# A nanobody against a RelE/StbE family toxin

The surface this nanobody covered ran from an exposed phenylalanine and histidine on the target, across nearby strands, to a proline flanked by arginines. The target was a type II toxin-antitoxin mRNA interferase toxin of the RelE/StbE family, from Duganella. Every structure, and every gain, loss or lack of change described here, was a computational estimate rather than a measurement.

Target sequence: MNARWTRRAAQDRKSLFDYIEQRSVEGAISTDEEIRKMATLIADFPHLGHQGRVSGTFEFDITKQIVLVYRLRPRLQVVEFLRVIHTRRDFP

Starting nanobody: QVQLVESGGGLVQAGGSLRLSCTASGYISIIGDMAWYRQAPGKERELVAAINSGGTTLYADSVKGRFTISRDNTKNTVSLQMDSLKPEDTAVYYCNAMVWDLARDRYYRFWGQGTQVTVSS

Predicted complex (target, then binder):
């Protein structure tokens, strides 16, 4: 399948990068690279995520603090990434 | 509507081999990725191996070089050849598949019931 990022998910990635960069530039780069790698892996193996909190979505834990939310669009052959959630920032 | 039936589990001595098989049955149009997971007592279920519809494979580090996943798309079957078995491989092995529901345009996840693999020393 092909990966597609919604506008909201792209904004989430940028916001997460900026948040981490304030503490560590290397940490921000490494985390964003891991997000890209996992998104590519999910496009090849959609089953890797667990059932999401929202019906019809899946979630994959990048770390204990960072969750990638996606849905599958099989007719379009697309994995659509909906959110990148940082639990300490976005969910207490 | 869709059932996954595992077979091939059992008791084997360390260094031995087993071949697990899982067949998808029922009202099936298209199967996406298929995988084997395992769960040992007191541990979390972990990915062992996966294979997508294009034949790309993924293995856990602990089984690389010893286990081989394969699929037969004409029979909707996924197999796991397990060689050089160790006591640490003792677990219940579960088949997993993503099946495309054409009417809803969604993949749904299905699990098998599990098959016990026991490796004695």
């Amino acid at each position: 399948m092909n990966a597609r990022w919604t506008r909201r998910a792209a904004q989430d990635r940028k916001s997460l990068f900026d948040y981490i960069e304030q503490r560590s530039v290397e940490g921000a780069i490494s985390t964003d690279e891991e997000i890209r790698k996992m998104a590519t892996l999910i496009a090849d193996f959609p089953h890797l995520g667990h059932q999401g909190r929202v019906s019809g979505t899946f979630e994959f834990d990048i770390t204990k603090q960072i969750v990638l939310v996606y849905r599958l669009r099989p007719r379009l052959q697309v994995v659509e990434f909906l959110r990148v959630i940082h639990t300490r920032r976005d969910f207490p | 509507q869709v059932q996954l039936v595992e077979s091939g589990g059992g008791l084997v001595q360390a260094g031995g081999s087993l071949r697990l098989s899982c067949t998808a049955s029922g009202y099936i149009s298209i199967i996406g990725d298929m995988a084997w997971y395992r769960q040992a007592p007191g541990k979390e279920r972990e990915l062992v191996a996966a294979i997508n519809s294009g034949g790309t494979t993924l293995y856990a580090d602990s089984v690389k070089g010893r286990f081989t996943i394969s699929r037969d798309n004409t029979k909707n079957t996924v197999s796991l050849q397990m060689d050089s078995l160790k006591p640490e491989d003792t677990a219940v092995y579960y088949c997993n598949a993503m099946v495309w529901d054409l009417a809803r345009d969604r993949y749904y996840r299905f699990w098998g019931q599990g098959t016990q693999v026991t490796v004695s020393s």

Numbering runs sequentially along each chain, not by an antibody scheme. Target residues are labelled as such, and all others belong to the nanobody.

## CDR1 and the neighbouring loops

Trial 1 put glycine in place of Asp33 in CDR1 and proline in place of Asn96 in CDR3. The modelled interface deteriorated sharply from the starting design. Asp33 had rested against target Phe45 and His47, hydrogen bonding to the histidine's side chain and backbone, while Asn96 only grazed that histidine. The variant had no reliable pose. Glycine cannot supply those side-chain bonds, and proline may also have distorted the base of CDR3.

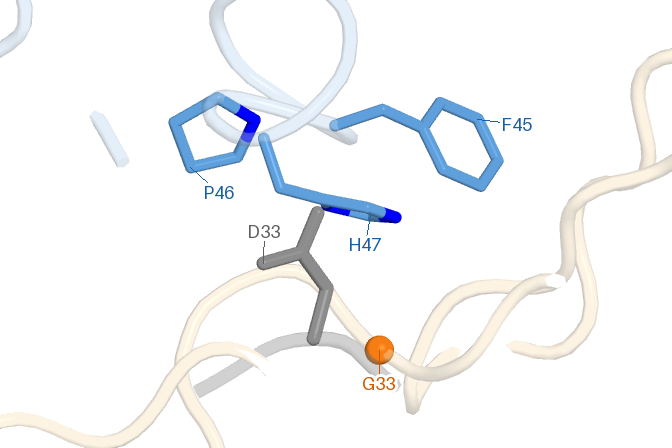
Glycine in place of Asp33 near target Phe45, Pro46 and His47, with the old side chain gray, the new one orange and target residues blue. These views use one predicted model apiece and draw its polar contacts as dashes; the text goes by what most predictions agree on, which may be fewer bonds.

With serine in place of Ile30 in CDR1 and leucine in place of Trp100 in CDR3, trial 2 was predicted to bind better and became the running best. Neither residue at position 30 made lasting contact. Trp100 had lain against target Pro74 and Arg75, whereas leucine kept only Pro74. A smaller hydrophobe may have fitted more comfortably, but the contacts alone did not explain the gain.

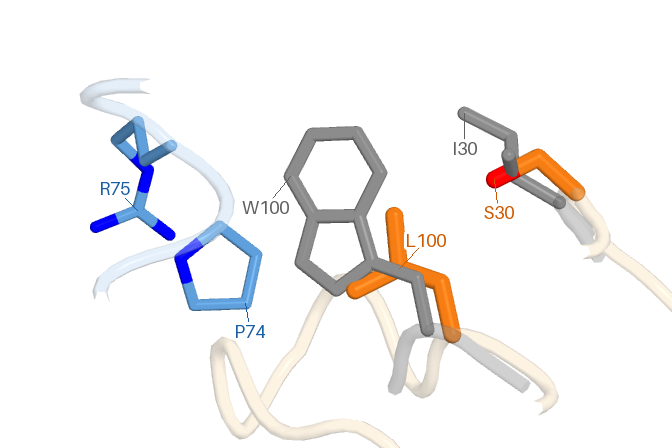
Leucine in place of Trp100 and serine in place of Ile30, shown with target Pro74 and Arg75.

Trial 3, glutamate in place of Gly32 in CDR1 and valine in place of Thr56 in CDR2, was predicted to bind much worse. Valine preserved the packing on target Phe45, and glutamate reached target Met1 and Pro46, where glycine had made no steady contact. However, framework Tyr37 lost its hydrogen bond to target His47, and Asp105 let go of target Pro74 and the Arg75 backbone. A charge pressed against nonpolar residues may have shifted the nanobody.

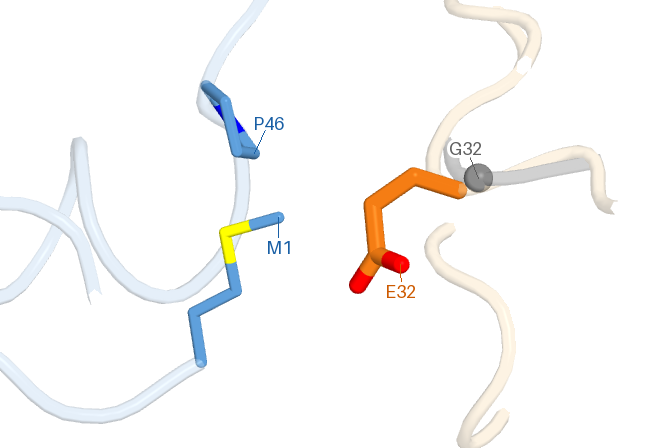
Glutamate in place of Gly32, shown with target Met1 and Pro46.

Threonine in place of Asp33 and lysine in place of Thr56 made up trial 4, and the modelled interface deteriorated. Lysine stayed on target Phe45 and added a salt bridge to target Asp44. Threonine still touched target His47 but gave up aspartate's hydrogen bonds and its Phe45 contact, and the Tyr37 hydrogen bond vanished too. The new charge pair apparently could not make up for those losses.

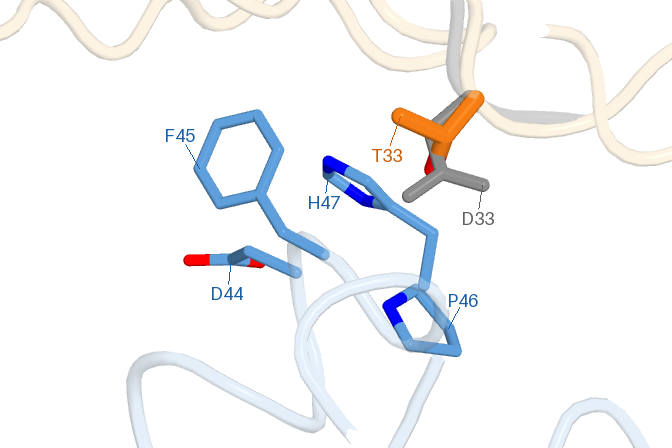
Threonine in place of Asp33, shown with target Asp44, Phe45, Pro46 and His47.

## CDR2 and the rim of the interface

Trial 5 combined leucine in place of Asn52 in CDR2 with lysine in place of Arg106 in CDR3. It was predicted to bind far worse. Asn52 had leaned on target Phe45 and hydrogen bonded to the backbone of target Asp44, while Arg106 only brushed the surface. No convincing complex emerged. Leucine is close to asparagine in size but lacks its amide, making it the likelier cause.

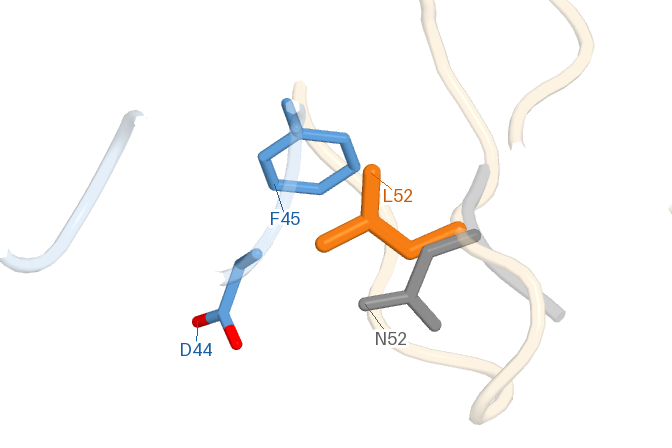
Leucine in place of Asn52, laid onto the earlier design's pose beside target Asp44 and Phe45.

In trial 6, with arginine in place of Ala50 in CDR2 and tryptophan in place of Tyr107 in CDR3, the modelled interface deteriorated greatly. Ala50 had sat against target Phe45, and Tyr107 against target Met1, Leu72 and Pro74. The variant could not be placed with confidence. Both edits added bulk at existing contacts, so either could have caused crowding.

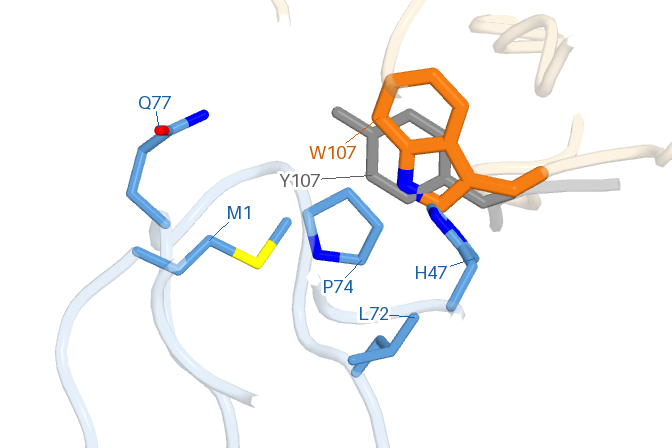
Tryptophan in place of Tyr107, shown with target Met1, His47, Leu72 and Pro74.

Trial 7 used glutamate in place of Asp33 and asparagine in place of Leu58 in CDR2, and was predicted to bind worse. Glutamate kept aspartate's contacts, and asparagine still met target Leu41 and Phe45. Yet Ala35 and Tyr37 both lost target His47, although Tyr107 gained it. The longer acid may have nudged the histidine away, or the polar amide may have suited its hydrophobic neighbours poorly.

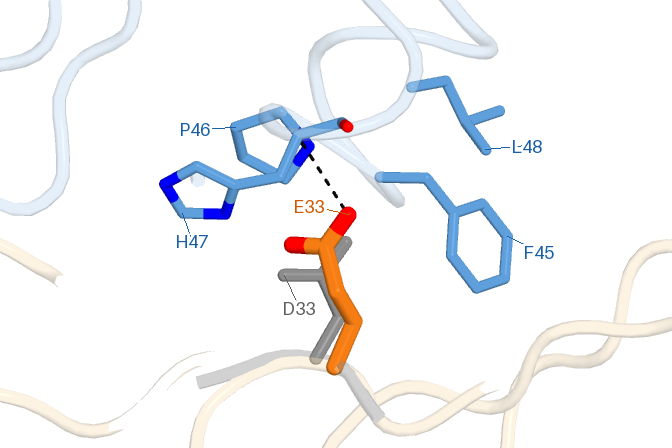
Glutamate in place of Asp33, shown with target Phe45, Pro46, His47 and Leu48.

Phenylalanine in place of Asn52, together with serine in place of Asp105 in CDR3, left trial 8 predicted to bind much worse. Its pose was too uncertain to give contacts. Phenylalanine could not reproduce the amide's bond to target Asp44, and serine shortened and neutralized a residue that had packed on target Pro74 and Arg75 and bonded to the latter's backbone. Both ends of the interface were probably disturbed.

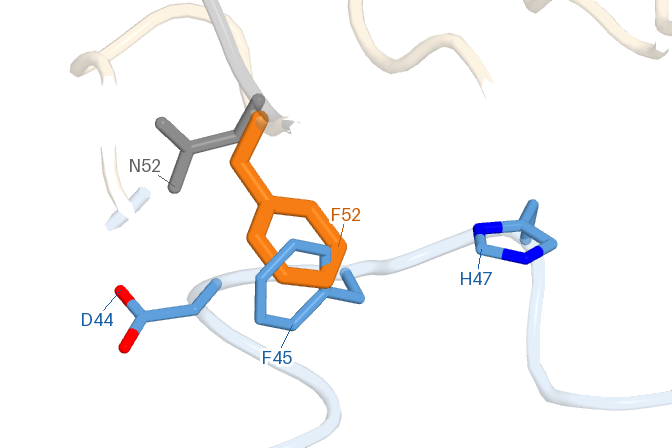
Phenylalanine in place of Asn52, laid onto the earlier design's pose near target Asp44, Phe45 and His47.

## Along the CDR3 loop

Trial 9 brought glycine in place of Met98 and phenylalanine in place of Leu102, both in CDR3. The modelled interface improved, and this became the running best. Glycine gave up methionine's packing on target His47 and Phe58. Where leucine had hardly reached target Arg75, Phe102 lay against target Pro74 and hydrogen bonded to Arg75 through its backbone, as Ala103 now did too.

Leu100 gained target Met1 and Asp105 gained target Arg73, while Leu58, Asp105 and Tyr107 each shed some packing. Aromatic rings pair well with proline, and glycine may have let the loop resettle, but the two effects could not be separated.

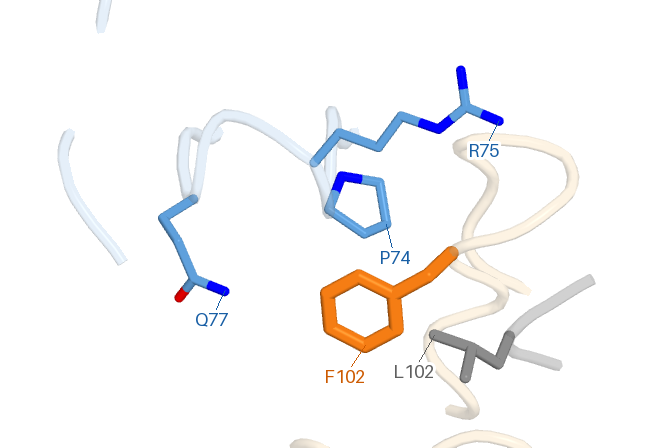
Phenylalanine in place of Leu102, shown with target Pro74, Arg75 and Gln77.

Trial 10, proline in place of Leu58 and lysine in place of Arg109 in CDR3, was predicted to bind better and took over as the running best. Proline kept the contact with target Phe45. Like arginine, lysine packed on target His47 and Phe58 and bonded to the backbone of target His47 and Gly49, though it dropped the bond to target Pro46. These contacts offered no clear reason for the improvement.

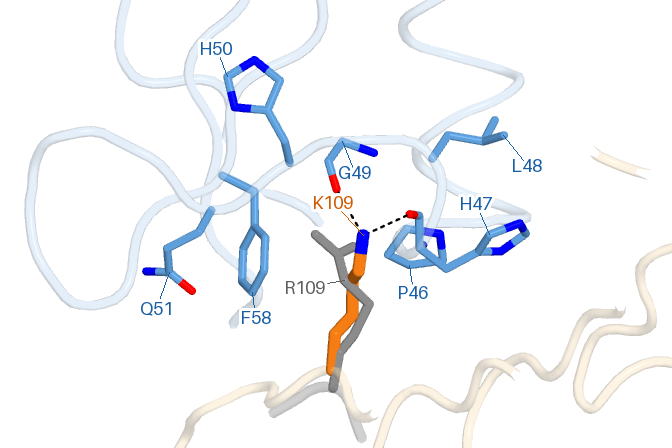
Lysine in place of Arg109, shown with target Pro46, His47, Gly49 and Phe58.

With tryptophan in place of Phe102 and threonine in place of Asp105, the modelled interface deteriorated severely in trial 11. Phe102 had covered target Pro74, and Asp105 by then formed a salt bridge with target Arg73 alongside its bond to the Arg75 backbone. No dependable pose remained. Losing the negative charge between these arginines was a plausible cause, as was the larger ring.

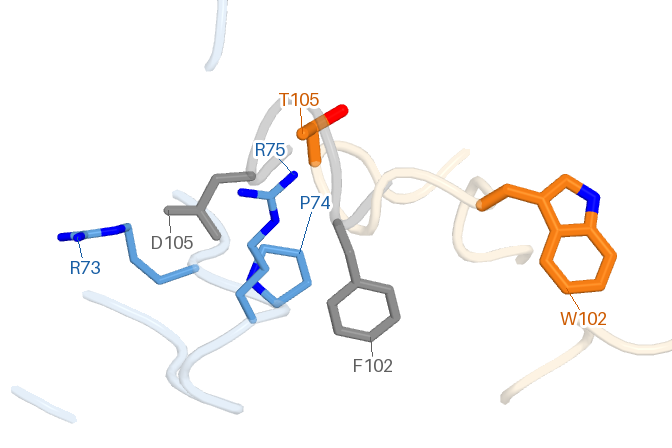
Threonine in place of Asp105 and tryptophan in place of Phe102, shown with target Arg73, Pro74 and Arg75.

## The target backbone from Asp44 to Gly49

Trial 12 placed glycine in place of Asn52 and glycine in place of Lys109. This design was predicted to bind far worse, and its position on the target was unresolved. The edits removed side chains that had bonded to the target backbone at Asp44, His47 and Gly49. Exposed backbone carbonyls pair well with amide and ammonium groups, and glycine offers no such side chain.

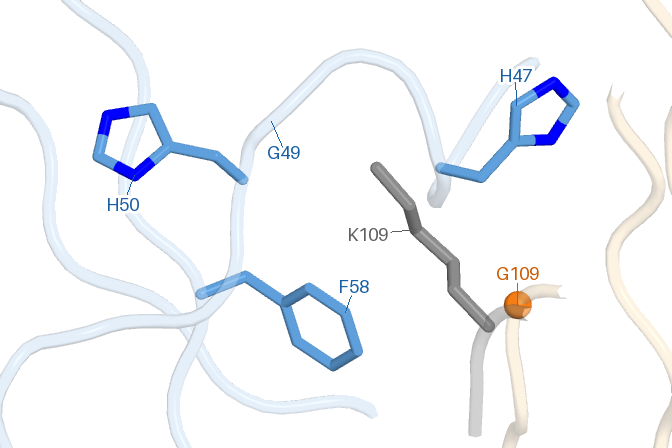
Glycine in place of Lys109, shown with target His47, Gly49, His50 and Phe58.

In trial 13, tyrosine in place of Asn52 and leucine in place of Lys109 made the modelled interface deteriorate steeply. Again there was no trustworthy pose, so bulk did not appear to substitute for the backbone bonds. Leucine has no side-chain donor, and tyrosine's hydroxyl probably lay too far out to mimic asparagine.

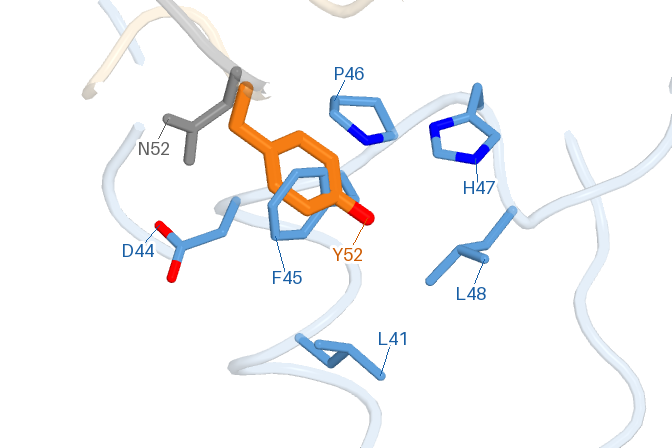
Tyrosine in place of Asn52, laid onto the earlier design's pose near target Leu41, Asp44, Phe45 and His47.

## Around target Pro74 and Phe45

Trial 14 restored two starting residues, with leucine in place of Pro58 and tryptophan in place of Leu100. It was predicted to bind much worse. Leucine added target Leu41 to its Phe45 contact, and tryptophan extended beyond target Met1 and Pro74 to Pro46 and Leu72. Tyr107 gained target His47, but Asp33 lost target Pro46 and Asp105 lost its packing on target Arg73. The larger side chains touched more of the target, yet may have wedged their neighbours out of position.

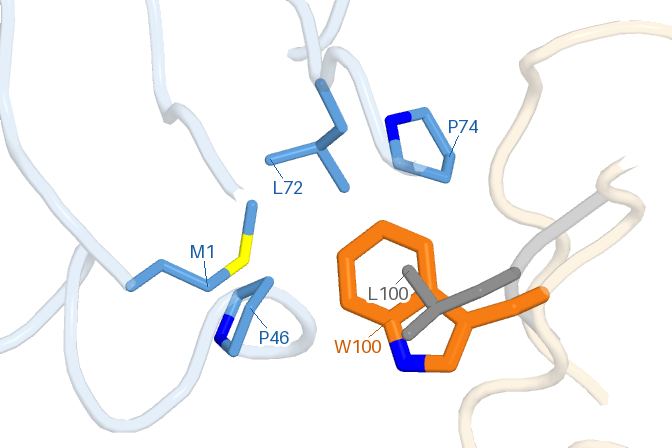
Tryptophan in place of Leu100, shown with target Met1, Pro46, Leu72 and Pro74.

For trial 15, glutamate in place of Phe102 and phenylalanine in place of Tyr107, the modelled interface deteriorated heavily. Tyr107 had by then settled against target Pro46, Phe58 and Leu72, with a hydrogen bond to the target His47 backbone. The variant found no clear pose. Either losing that hydroxyl or swapping the ring on target Pro74 for a charge could have been responsible.

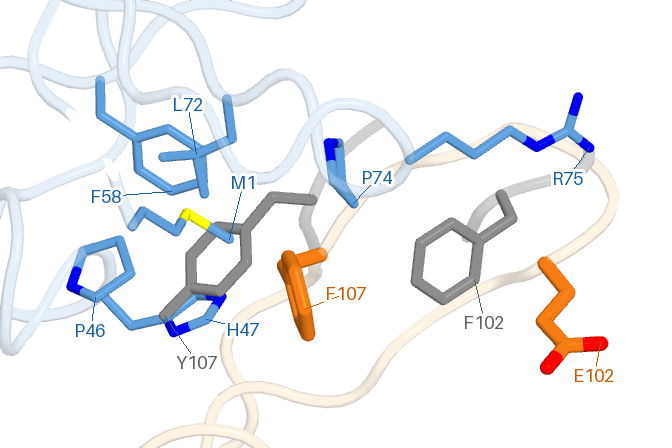
Phenylalanine in place of Tyr107 and glutamate in place of Phe102, shown with target Pro46, His47, Phe58, Leu72, Pro74 and Arg75.

Trial 16 paired tyrosine in place of Asn52 with methionine in place of Asp101 in CDR3, and was predicted to bind far worse. No credible complex was obtained. Asp101 had only skimmed target Pro74, so suspicion fell on the lost bond between Asn52 and target Asp44, although Asp101 might have helped shape its loop.

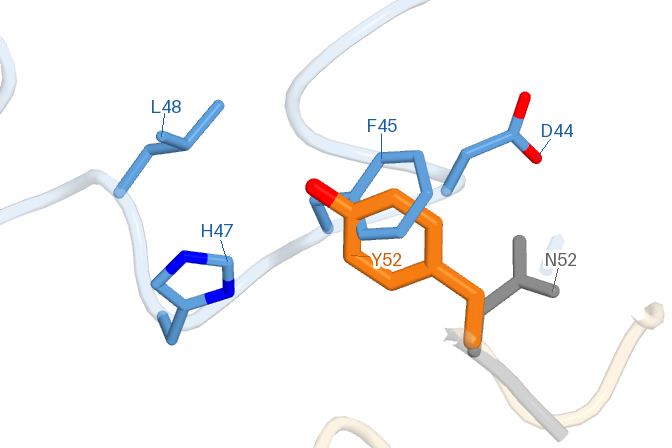
Tyrosine in place of Asn52, laid onto the earlier design's pose near target Asp44, Phe45, His47 and Leu48.

Glutamate in place of Asn96 and tyrosine in place of Asp105 formed trial 17, in which the modelled interface deteriorated drastically. The pose was again undetermined. Tyrosine could not keep the salt bridge to target Arg73, and glutamate introduced a charge where asparagine had only lightly touched target His47. Either may have contributed.

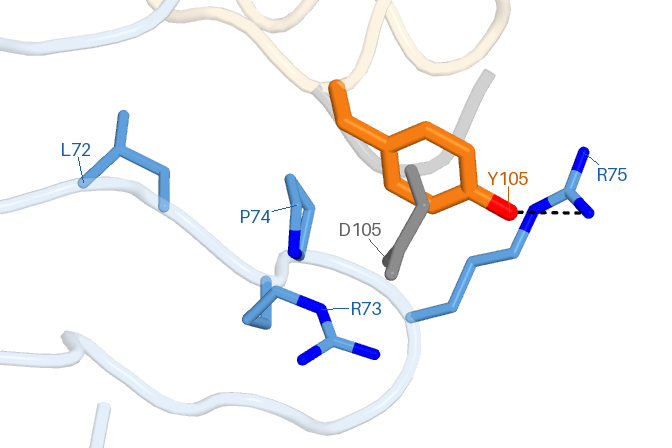
Tyrosine in place of Asp105, shown with target Leu72, Arg73, Pro74 and Arg75.

## The whole interface

The overall best came from trial 10 and carried Ser30, Pro58, Gly98, Leu100, Phe102 and Lys109. It was predicted to bind far better than the starting nanobody, with a confidently modelled interface.

Final nanobody: QVQLVESGGGLVQAGGSLRLSCTASGYISSIGDMAWYRQAPGKERELVAAINSGGTTPYADSVKGRFTISRDNTKNTVSLQMDSLKPEDTAVYYCNAGVLDFARDRYYKFWGQGTQVTVSS

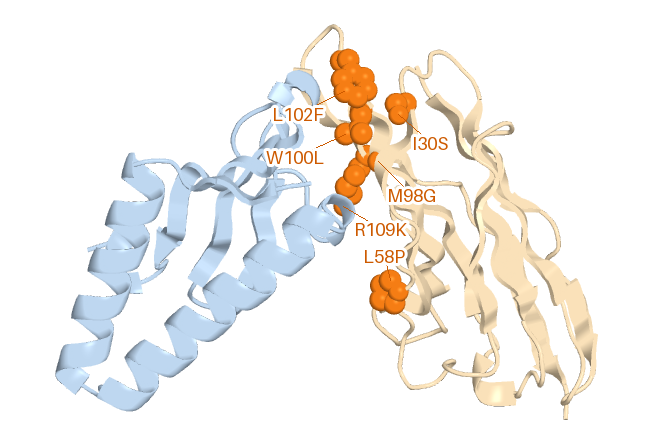
The final complex, with the target pale blue, the nanobody pale orange and side chains that differ from the start as orange spheres.

Because the edits came in pairs, preferences at single positions remained inferences. Around target His47, the predictions favored a short acid at position 33, the hydrogen bond from Tyr37, a tyrosine at 107 and a basic donor at 109. Beside target Phe45, they favored compact residues at 50, 56 and 58, with Asn52 bonding to the target Asp44 backbone. Along target Arg73 to Arg75, they favored leucine at 100, phenylalanine at 102 and aspartate at 105, with glycine at 98 earlier in the loop.

The predictions argued against replacing Asn52 or Asp105, putting tryptophan at 100, 102 or 107, and adding charged bulk at 32 or 50. Extra contacts did not appear to pay when they came at the cost of the hydrogen bonds around target His47 or the fit against the target's arginines.